# Sequence changes in a 64-residue minibinder modelled against a TLDc domain-containing protein

The target was a TLDc domain-containing protein from Rhizophagus; the sequence used may be one domain of it. The binder was a minibinder of 64 residues. Structures were predicted, and every reported effect on binding comes from a computed interface score, not from an experiment.

Target sequence: MFADCIDKSLKMIPYKFNLIFRASRDGNTAETFYNKCNNKGATIIVVKIKGTNQLVGGYNPLDWDGGPIFKNTRNSFIFIFNDYRNINTGKIGRVTDASHAVGCNPYWGPIFGNGNDIARHPDYGWRSKPKSFPNLNIPKSFEIDDYEAFQVVKNRF

Starting design: MTEDEALEIASWAMIAASPLGRKAIAGEATDEEIESLIEILAKNRGISKEEAKKELEEFLKYYR

This is the structural model for those sequences.
Amino acid sequence: MFADCIDKSLKMIPYKFNLIFRASRDGNTAETFYNKCNNKGATIIVVKIKGTNQLVGGYNPLDWDGGPIFKNTRNSFIFIFNDYRNINTGKIGRVTDASHAVGCNPYWGPIFGNGNDIARHPDYGWRSKPKSFPNLNIPKSFEIDDYEAFQVVKNRF
Amino acid sequence: MTEDEALEIASWAMIAASPLGRKAIAGEATDEEIESLIEILAKNRGISKEEAKKELEEFLKYYR
Repeated sequence: MFADCIDKSLKMIPYKFNLIFRASRDGNTAETFYNKCNNKGATIIVVKIKGTNQLVGGYNPLDWDGGPIFKNTRNSFIFIFNDYRNINTGKIGRVTDASHAVGCNPYWGPIFGNGNDIARHPDYGWRSKPKSFPNLNIPKSFEIDDYEAFQVVKNRF
Repeated sequence: MTEDEALEIASWAMIAASPLGRKAIAGEATDEEIESLIEILAKNRGISKEEAKKELEEFLKYYR
């Protein structure tokens, strides 16, 4: 960050994350996700994997819209914390297949990648197969405790 | 998006998305937990721990 070179007593806060959806609060359906998250700009999706300390998710710089559609961006990434109590366990993977970075589907919910790299299958639950993003060793199939969406707002000036 | 911008977003997204980062945003993190966040931010952003400390403090002030 360049801010330290300007004035050590005045630091710009880079980002604010506003909670706009939580499945346990709002309902764990694709319809509810899109009702809360459509047209909110950039968001980050956070998923807590049941029975582990793992936290997985993805960044979508574009609007959600319910789909069905894949959206093109080079600015999406996915992530995992292998142990959310130790932030040092985090890994990030930037999208490598930009034309399939982010998907919307009215029966699935949010989709990252064409593998699908992180998605909730309507019949089989949450799954991960690397294709459009680097392999971060996300569990191939998992149940969740909860998932959330945060609106991402850049706070520079 | 530049690589620096993606790394910056990813670094702050990881902080905010983590249970530890949320605890810090809520004002509930211990000094040891704050130090852990500083170390992660420094590593993820490629900056000194002193710089990361100042950035985290500014980040947290925004939420209060």

The starting design was a bundle of four helices, and helix 1 supplied most of the contact. Its I9, A10, W12, A13, M14 and A17 lay over target strands rich in apolar and aromatic side chains, among them Y15, F17, I44, V46, F77, F81 and I92. Helix 4 added F59, Y62 and Y63 beside the target's Y15, K16 and F17. At the edges, the backbone of M1 hydrogen-bonded to the target's N75, P19 sat against Y84, and R22 formed a salt bridge with E148. In each round, changes were made to the best design at that point, called the parent.

1. The first round combined M14H+L20K+S36N+L37W. In the parent, M14 in helix 1 packed against the target's F81, G90 and I92, while L20, S36 and L37 had no steady target contact. The variant scored below the parent, which was kept. Its contacts could not be modelled with confidence. One plausible cost is the swap of a flexible apolar side chain for a polar imidazole beside F81 and I92, though four changes came together.

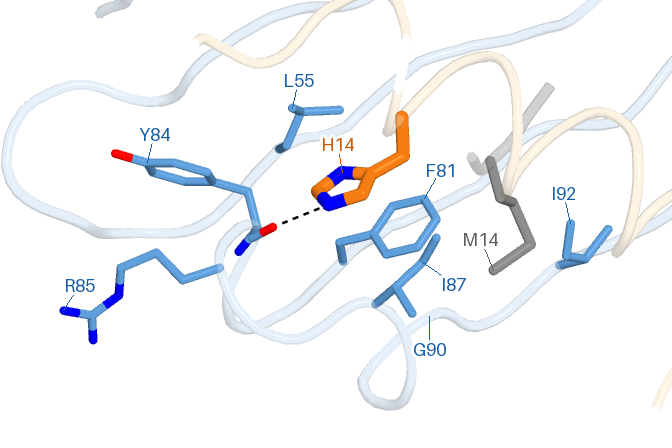
Close-up of M14H with the target's L55, F81, Y84, R85, I87, G90 and I92; the old side chain is gray, the new one orange and the target's residues blue. The close-ups each come from a single predicted structure, whose polar contacts are dashed; the description keeps to bonds found in a majority of the models.

2. K43E was made alone. K43, in helix 3, made only a marginal contact with the target's N88. The change was predicted to be neutral, and the parent stayed in place. E43 made the same marginal contact, so reversing the charge here probably mattered little because no charged partner was engaged.

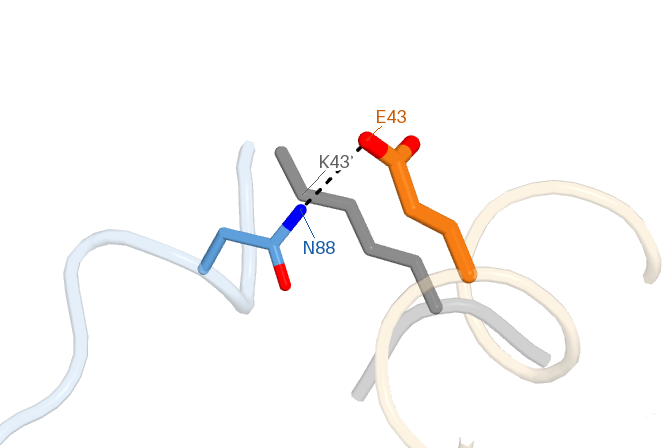
Close-up of K43E near the target's N88, with the old binder laid onto the new pose.

3. This round joined I9K+P19Y+I25L+S36N. I9 in helix 1 packed on the target's Y15, Y59 and F77, and P19, at the start of helix 2, packed on Y84. I25 and S36 lacked steady contact. The combination was predicted to bind more weakly, and the parent was retained. No reliable pose emerged for the new side chains. Placing a lysine's charge among the residues around I9 is a likely contributor, but the round cannot separate it from P19Y.

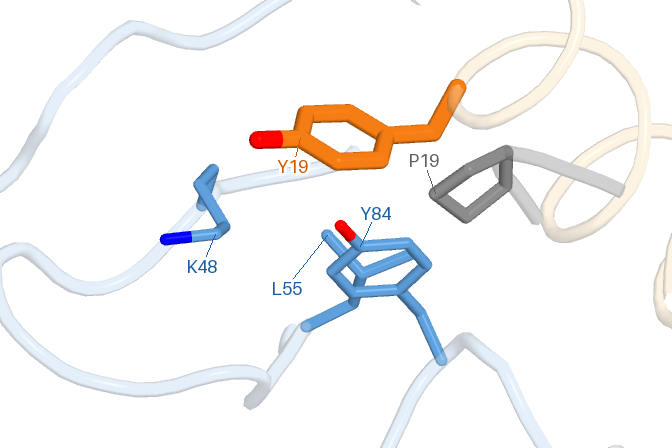
Close-up of P19Y with the target's K48, L55 and Y84.

4. M1L+L37A+E58Y+Y63E changed both ends of the binder. M1 packed on the target's N75 and hydrogen-bonded to it through its backbone. E58 made slight contact with S9 and I13, and L37 had none that held. Y63 packed on K16, and its side chain hydrogen-bonded to the backbone of F17. Predicted affinity fell, so the parent was unchanged. The variant's contacts were not resolved. Loss of the aromatic ring at position 63 may have contributed, but nothing isolates it.

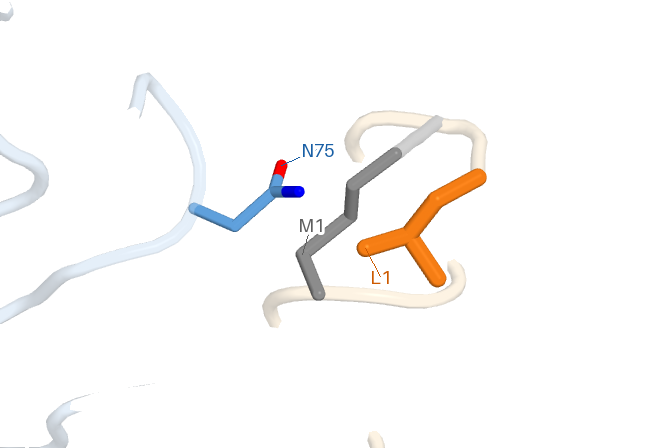
Close-up of M1L by the target's N75, with the variant laid onto the earlier design's pose.

5. A6V+I9R+R22N+R45L came next. A6 packed on the target's R94, I9 on Y15, Y59 and F77, and R22 formed its salt bridge with E148; R45 had no steady contact. The variant was predicted to bind worse than the parent, which carried on. The new interactions were uncertain. Two costs are plausible: a charge introduced at apolar position 9, and loss of the charge that R22 had paired with E148.

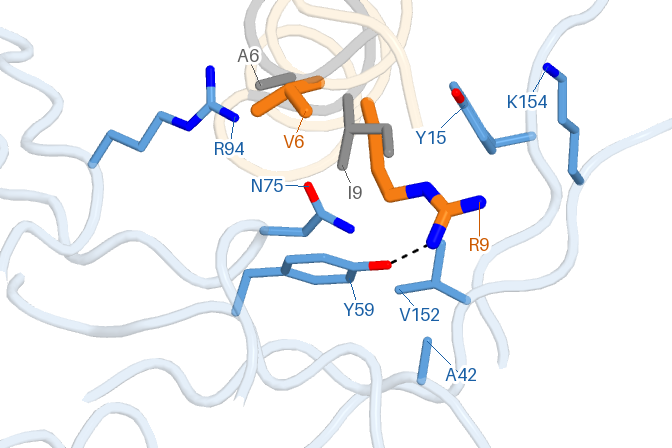
Close-up of I9R and A6V with the target's Y15, A42, Y59, N75, R94, V152 and K154.

6. A10L+M14F+A16L+Y62L altered three helix 1 positions and one in helix 4. A10 packed on the target's F77 and I92, M14 on F81, G90 and I92, A16 on F17, and Y62 on K16 and N155. The variant was predicted to bind far more tightly and became the new parent, with all four changes carried forward. L10 now also reached F79 and F81, F14 packed on L55, F81 and Y84, L16 touched F17 and F150, and L62 moved to I13. Elsewhere, I9 gained V152 but lost F77, A13 lost F17, and I15 lost I87. Larger apolar side chains probably covered more of the apolar strand surface, but the gain belongs to the group.

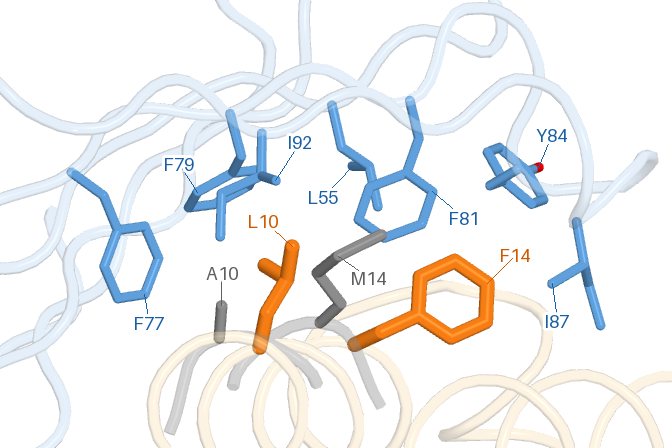
Close-up of M14F and A10L with the target's L55, F77, F79, F81, Y84, I87 and I92.

7. E3Y+E8I+I40Y+Y63I was tested on this parent. E3 formed a salt bridge with the target's R94, E8 packed on P14 and Y15, and I40 packed on I87. Y63 packed on F17, and its side chain hydrogen-bonded to that residue's backbone. The combination was predicted to be strongly deleterious, and the parent was kept. Its contacts remained unclear. Likely losses include the acid facing R94 and the hydroxyl of Y63, which isoleucine cannot replace.

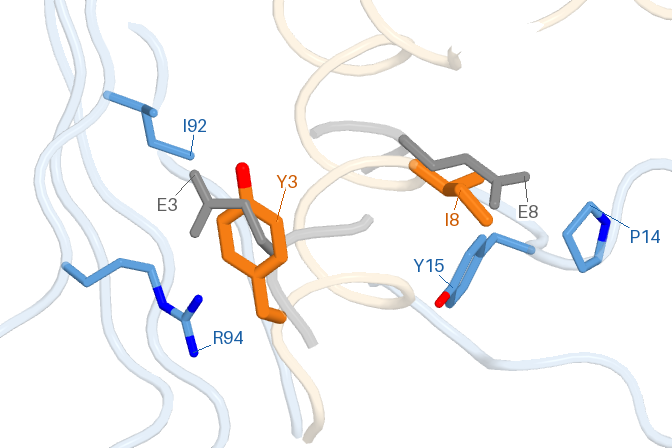
Close-up of E3Y and E8I with the target's P14, Y15, I92 and R94, with the variant laid onto the earlier design's pose.

8. L16R+A17E+L37Y+F59L followed. L16 packed on the target's F17 and F150, A17 on V46 and F150, and F59 on I13; L37 had no steady contact. The variant scored far below the parent, which remained. No dependable pose was available. Neighboring charged side chains at positions 16 and 17 would suit these apolar target residues poorly, a probable but unisolated cause.

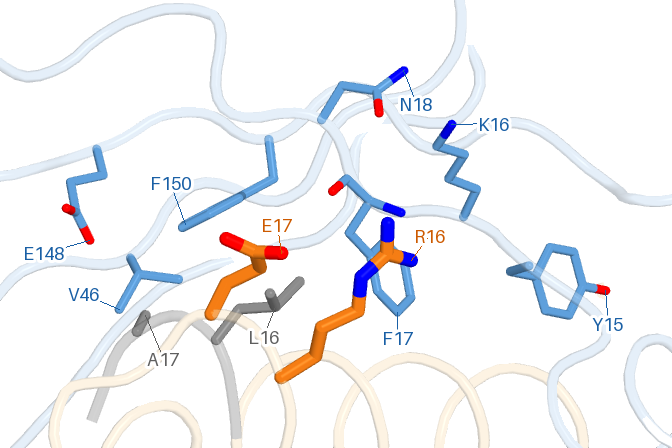
Close-up of L16R and A17E with the target's Y15, K16, F17, N18, V46, E148 and F150.

9. W12F+L16P+K43E+F59Y returned to some of the same positions. W12 packed on the target's I13 and F17, L16 on F17 and F150, and F59 on I13, while K43 was only marginally in contact with N88. Predicted affinity dropped sharply, and the parent stood. The new contacts were not credible enough to read. Proline within helix 1 is the most suspect change, since it disrupts helical hydrogen bonding.

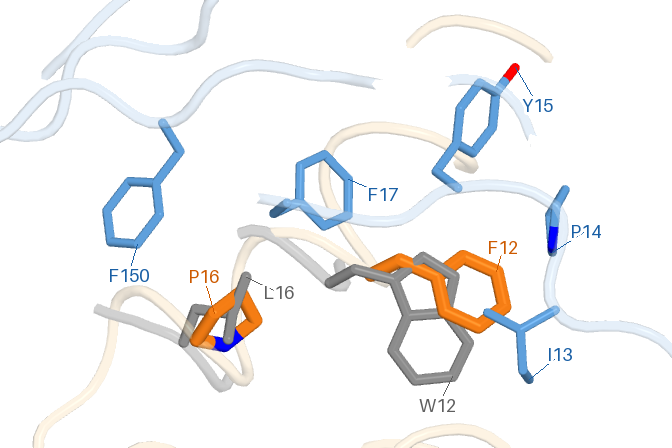
Close-up of W12F and L16P with the target's I13, P14, Y15, F17 and F150.

10. A6S+A13K+S18G+P19V spanned helix 1 and the turn after it. A6 packed on the target's F77, A13 on I44 and P19 on Y84; S18, in the loop, made slight contact with L55 and Y84. The variant was predicted to bind much worse, leaving the parent in place. How the new residues sat was not settled. Lysine opposite I44 would replace a small apolar contact with a long charged chain, one possible reason among four changes.

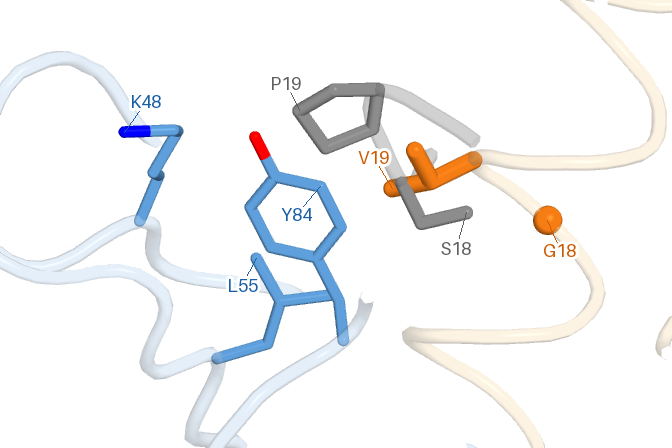
Close-up of P19V and S18G with the target's K48, L55 and Y84, with the variant laid onto the earlier design's pose.

11. S18T was made alone, at the loop residue lightly touching the target's L55 and Y84. Despite its modest size, the change was predicted to be highly deleterious, and the parent was retained. T18 packed on Y84, and N44 gained I87. However, E5 lost its salt bridge with K154, I9 lost V152, and F14 lost L55. The extra methyl group may have disturbed the turn, but the contacts do not fully explain so large a drop.

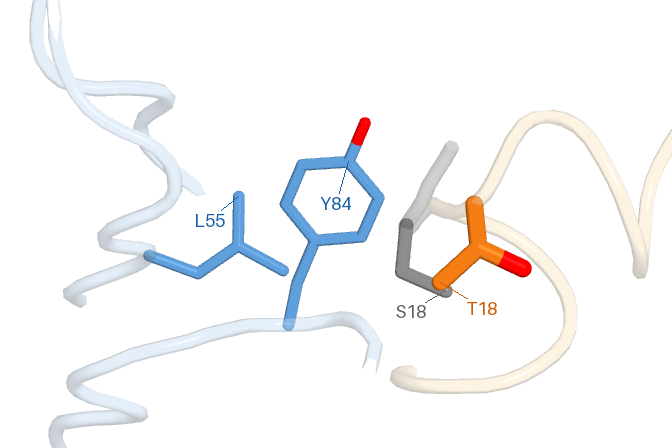
Close-up of S18T with the target's L55 and Y84.

12. I9R+F14L+L20Y+E28D was tried next. I9 packed on the target's Y15, F17, Y59 and V152, F14 on L55, F81 and Y84, and L20 lightly on Y84; E28 had no steady contact. The design was predicted to bind far more weakly, and the parent persisted. The variant's contacts could not be trusted. A charged arginine amid the residues around I9 is a likely liability, with the share due to F14L unknown.

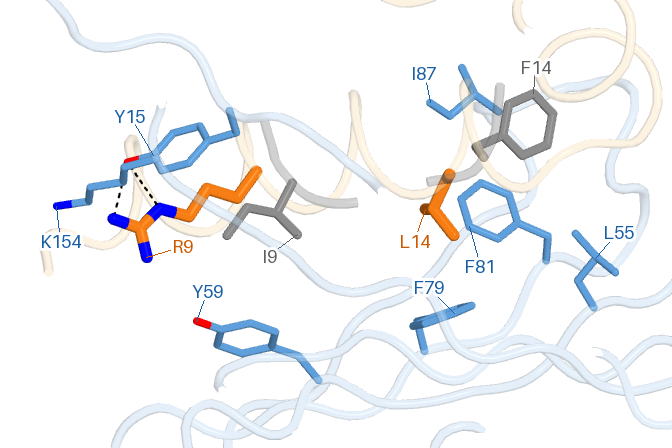
Close-up of I9R and F14L with the target's Y15, L55, Y59, F79, F81, I87 and K154.

13. F14I tested position 14 alone, where F14 packed on the target's L55, F81 and Y84. The variant scored far below the parent, which was kept. I14 still touched all three residues, and N44 gained I87. Lost were the salt bridges from E3 to R94 and from E5 to K154, plus the contact of I9 with Y59. Isoleucine lacks the broad aromatic ring, which may matter here even though the list of neighbors was unchanged.

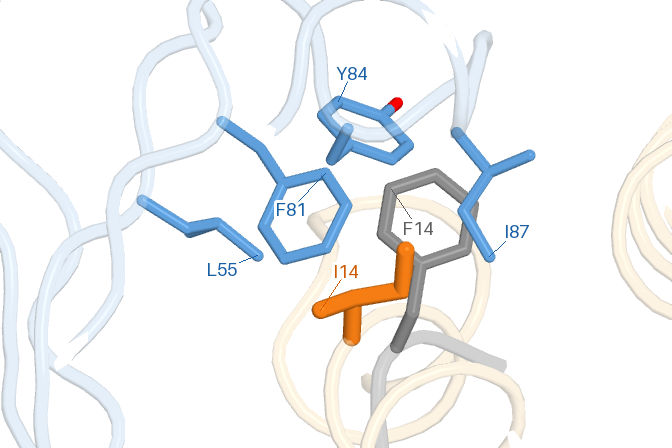
Close-up of F14I with the target's L55, F81, Y84 and I87.

14. A13I+E35D+K43E+N44M involved helices 1 and 3. A13 packed on the target's I44, K43 grazed N88, and E35 and N44 had no steady contact. The group was predicted to bind worse, so none of it was carried forward. I13 reached F79 as well as I44, and M44 packed on F81 and I87. Yet L7 lost I92, I9 exchanged V152 for I44, and L10 lost F77. The bulkier I13 may have displaced its helix 1 neighbors, though this round does not prove it.

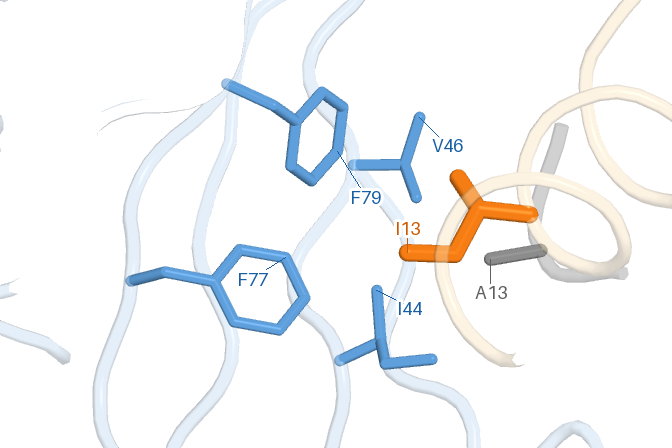
Close-up of A13I with the target's I44, V46, F77 and F79.

15. I9F+A13V+S36R+Y63R came next. I9 packed on the target's Y15, F17, Y59 and V152, and A13 on I44. S36 barely met I87, while Y63 packed on F17 and its side chain hydrogen-bonded to the F17 backbone. The result was level with the parent, which was kept. The binder shifted in the model: F9 packed on I44, Y59, F79 and I92, and V13 on F79 and F81. M1 lost its contacts with N75, and R63 only brushed F17. New apolar contacts probably offset those losses.

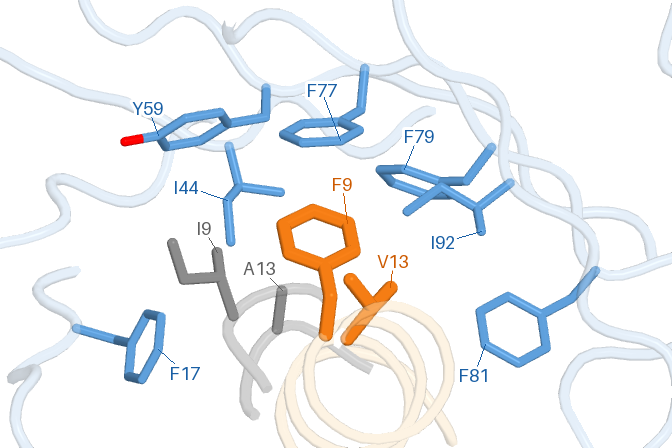
Close-up of I9F and A13V with the target's F17, I44, Y59, F77, F79, F81 and I92.

16. M1Y+L16Y+S36V+E55I was the next combination. M1 packed on the target's Y59, N75 and F77, with backbone hydrogen bonds to N75 and R94. L16 packed on F17 and F150, while S36 and E55 lay at the margins of I87 and I13. The variant was predicted to be far inferior in binding, and the parent did not change. No firm pose was obtained, so the contacts give no clear reason. The bulk of two new tyrosines is one possibility.

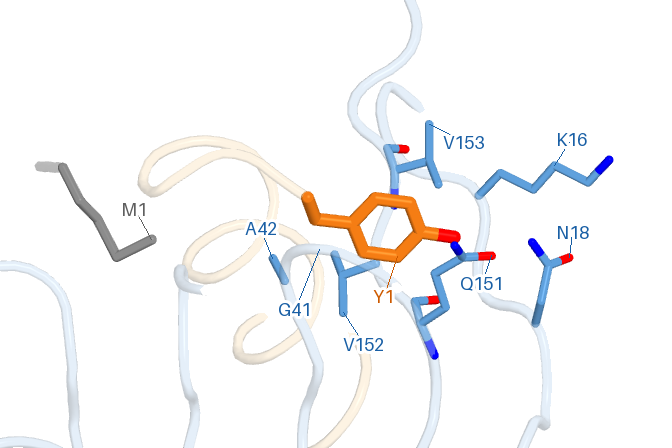
Close-up of M1Y with the target's K16, N18, G41, A42, Q151, V152 and V153, with the variant laid onto the earlier design's pose.

17. N44M was made alone in helix 3, where N44 had no steady target contact. Predicted affinity rose by a large margin, and the variant became the new parent. M44 packed on the target's F81 and I87; E58 gained I13 as L62 lost it. The likely reason is that a long apolar side chain replaced a polar one beside two apolar target residues.

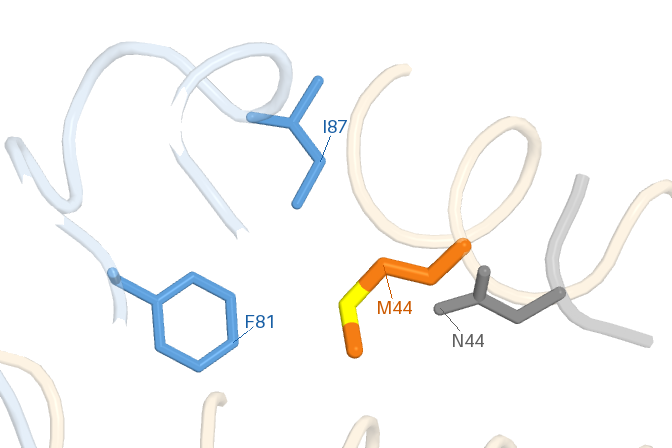
Close-up of N44M with the target's F81 and I87.

18. E5M+A6L+E8L+S18P was built on the M44 parent. E5 formed a salt bridge with the target's K154, A6 packed on F77, E8 on P14 and Y15, and S18 lightly touched L55 and Y84. The variant was predicted to bind much more weakly, and the parent was retained. Its new contacts stayed undefined. Losing the negative charge opposite K154 is a plausible cost, but the four changes cannot be ranked.

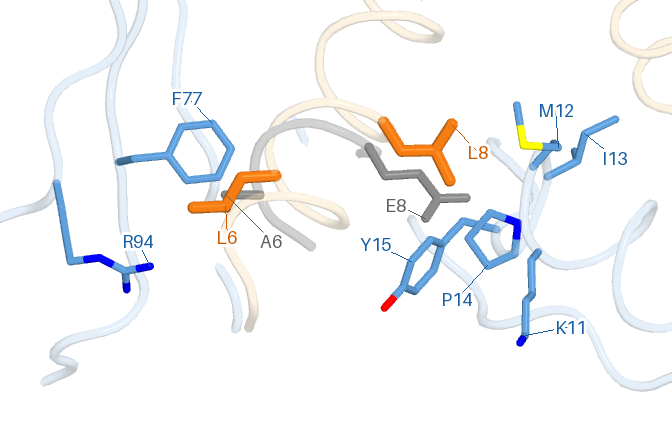
Close-up of E8L and A6L with the target's K11, M12, I13, P14, Y15, F77 and R94.

19. F14L revisited position 14 alone, where F14 packed on the target's L55, F81 and Y84. The change was predicted to be deleterious, and the parent was kept. L14 held F81 and Y84 but lost L55. I40 gained R85, and L62 replaced F59 on I13. The smaller, nonaromatic side chain probably covered less of this patch.

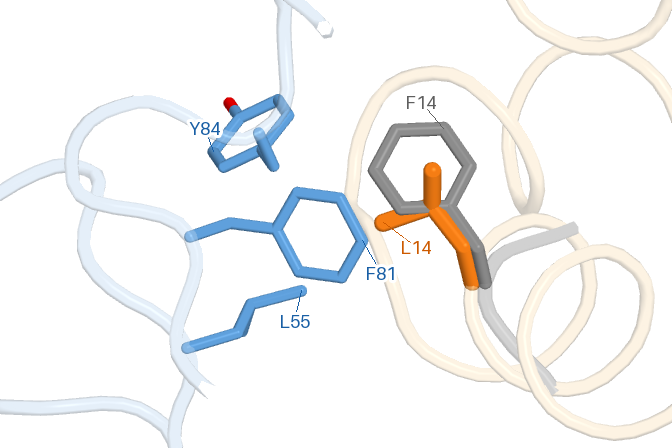
Close-up of F14L with the target's L55, F81 and Y84.

The overall best was the N44M variant from round 17. It carried A10L+M14F+A16L+Y62L+N44M relative to the start and was predicted to bind far more tightly than the starting design.

Final design: MTEDEALEILSWAFILASPLGRKAIAGEATDEEIESLIEILAKMRGISKEEAKKELEEFLKLYR

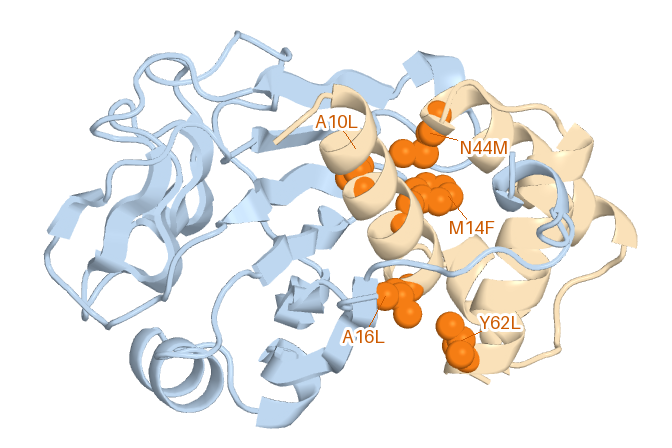
The whole final complex, with the target pale blue, the binder pale orange and the side chains that differ from the start shown as orange spheres.

What the predictions favor for this target is an apolar helix 1 laid across its strands. Position 14 has the clearest evidence: phenylalanine met the target's L55, F81 and Y84, and both isoleucine and leucine scored lower when tested alone. Leucines at 10 and 16 covered F77, F79, F81 and I92, and F17 and F150, respectively. They arrived with F14 and L62, so their separate worth is unknown. Arginine, proline and tyrosine at 16 appeared only in losing groups.

Position 9 also appears to want an apolar side chain. Lysine and arginine there occurred only in losing combinations, whereas phenylalanine was part of a neutral one. At position 13, alanine is a reasonable choice opposite I44: lysine and isoleucine sat in losing groups, and valine in a neutral one. In helix 3, methionine at 44 is well supported, because N44M alone produced a large predicted gain by reaching F81 and I87.

The rim calls for matched charge. The final model pairs binder E3 with the target's R94, E5 with K154, E55 with K11, and R22 with E148, although binder R22 also lies near the target's own R22. Removing these charges occurred only in losing groups, so keeping them is prudent but not proven necessary. Y63 gives a side-chain hydrogen bond to the backbone of F17, yet a group containing Y63R was neutral, so tyrosine may not be essential.

The predictions advise against charge or proline in the apolar face of helix 1, and against casual edits to the turn at S18, where even threonine alone was costly. K43 appears more tolerant: its reversal to glutamate was neutral by itself, though only in the starting design.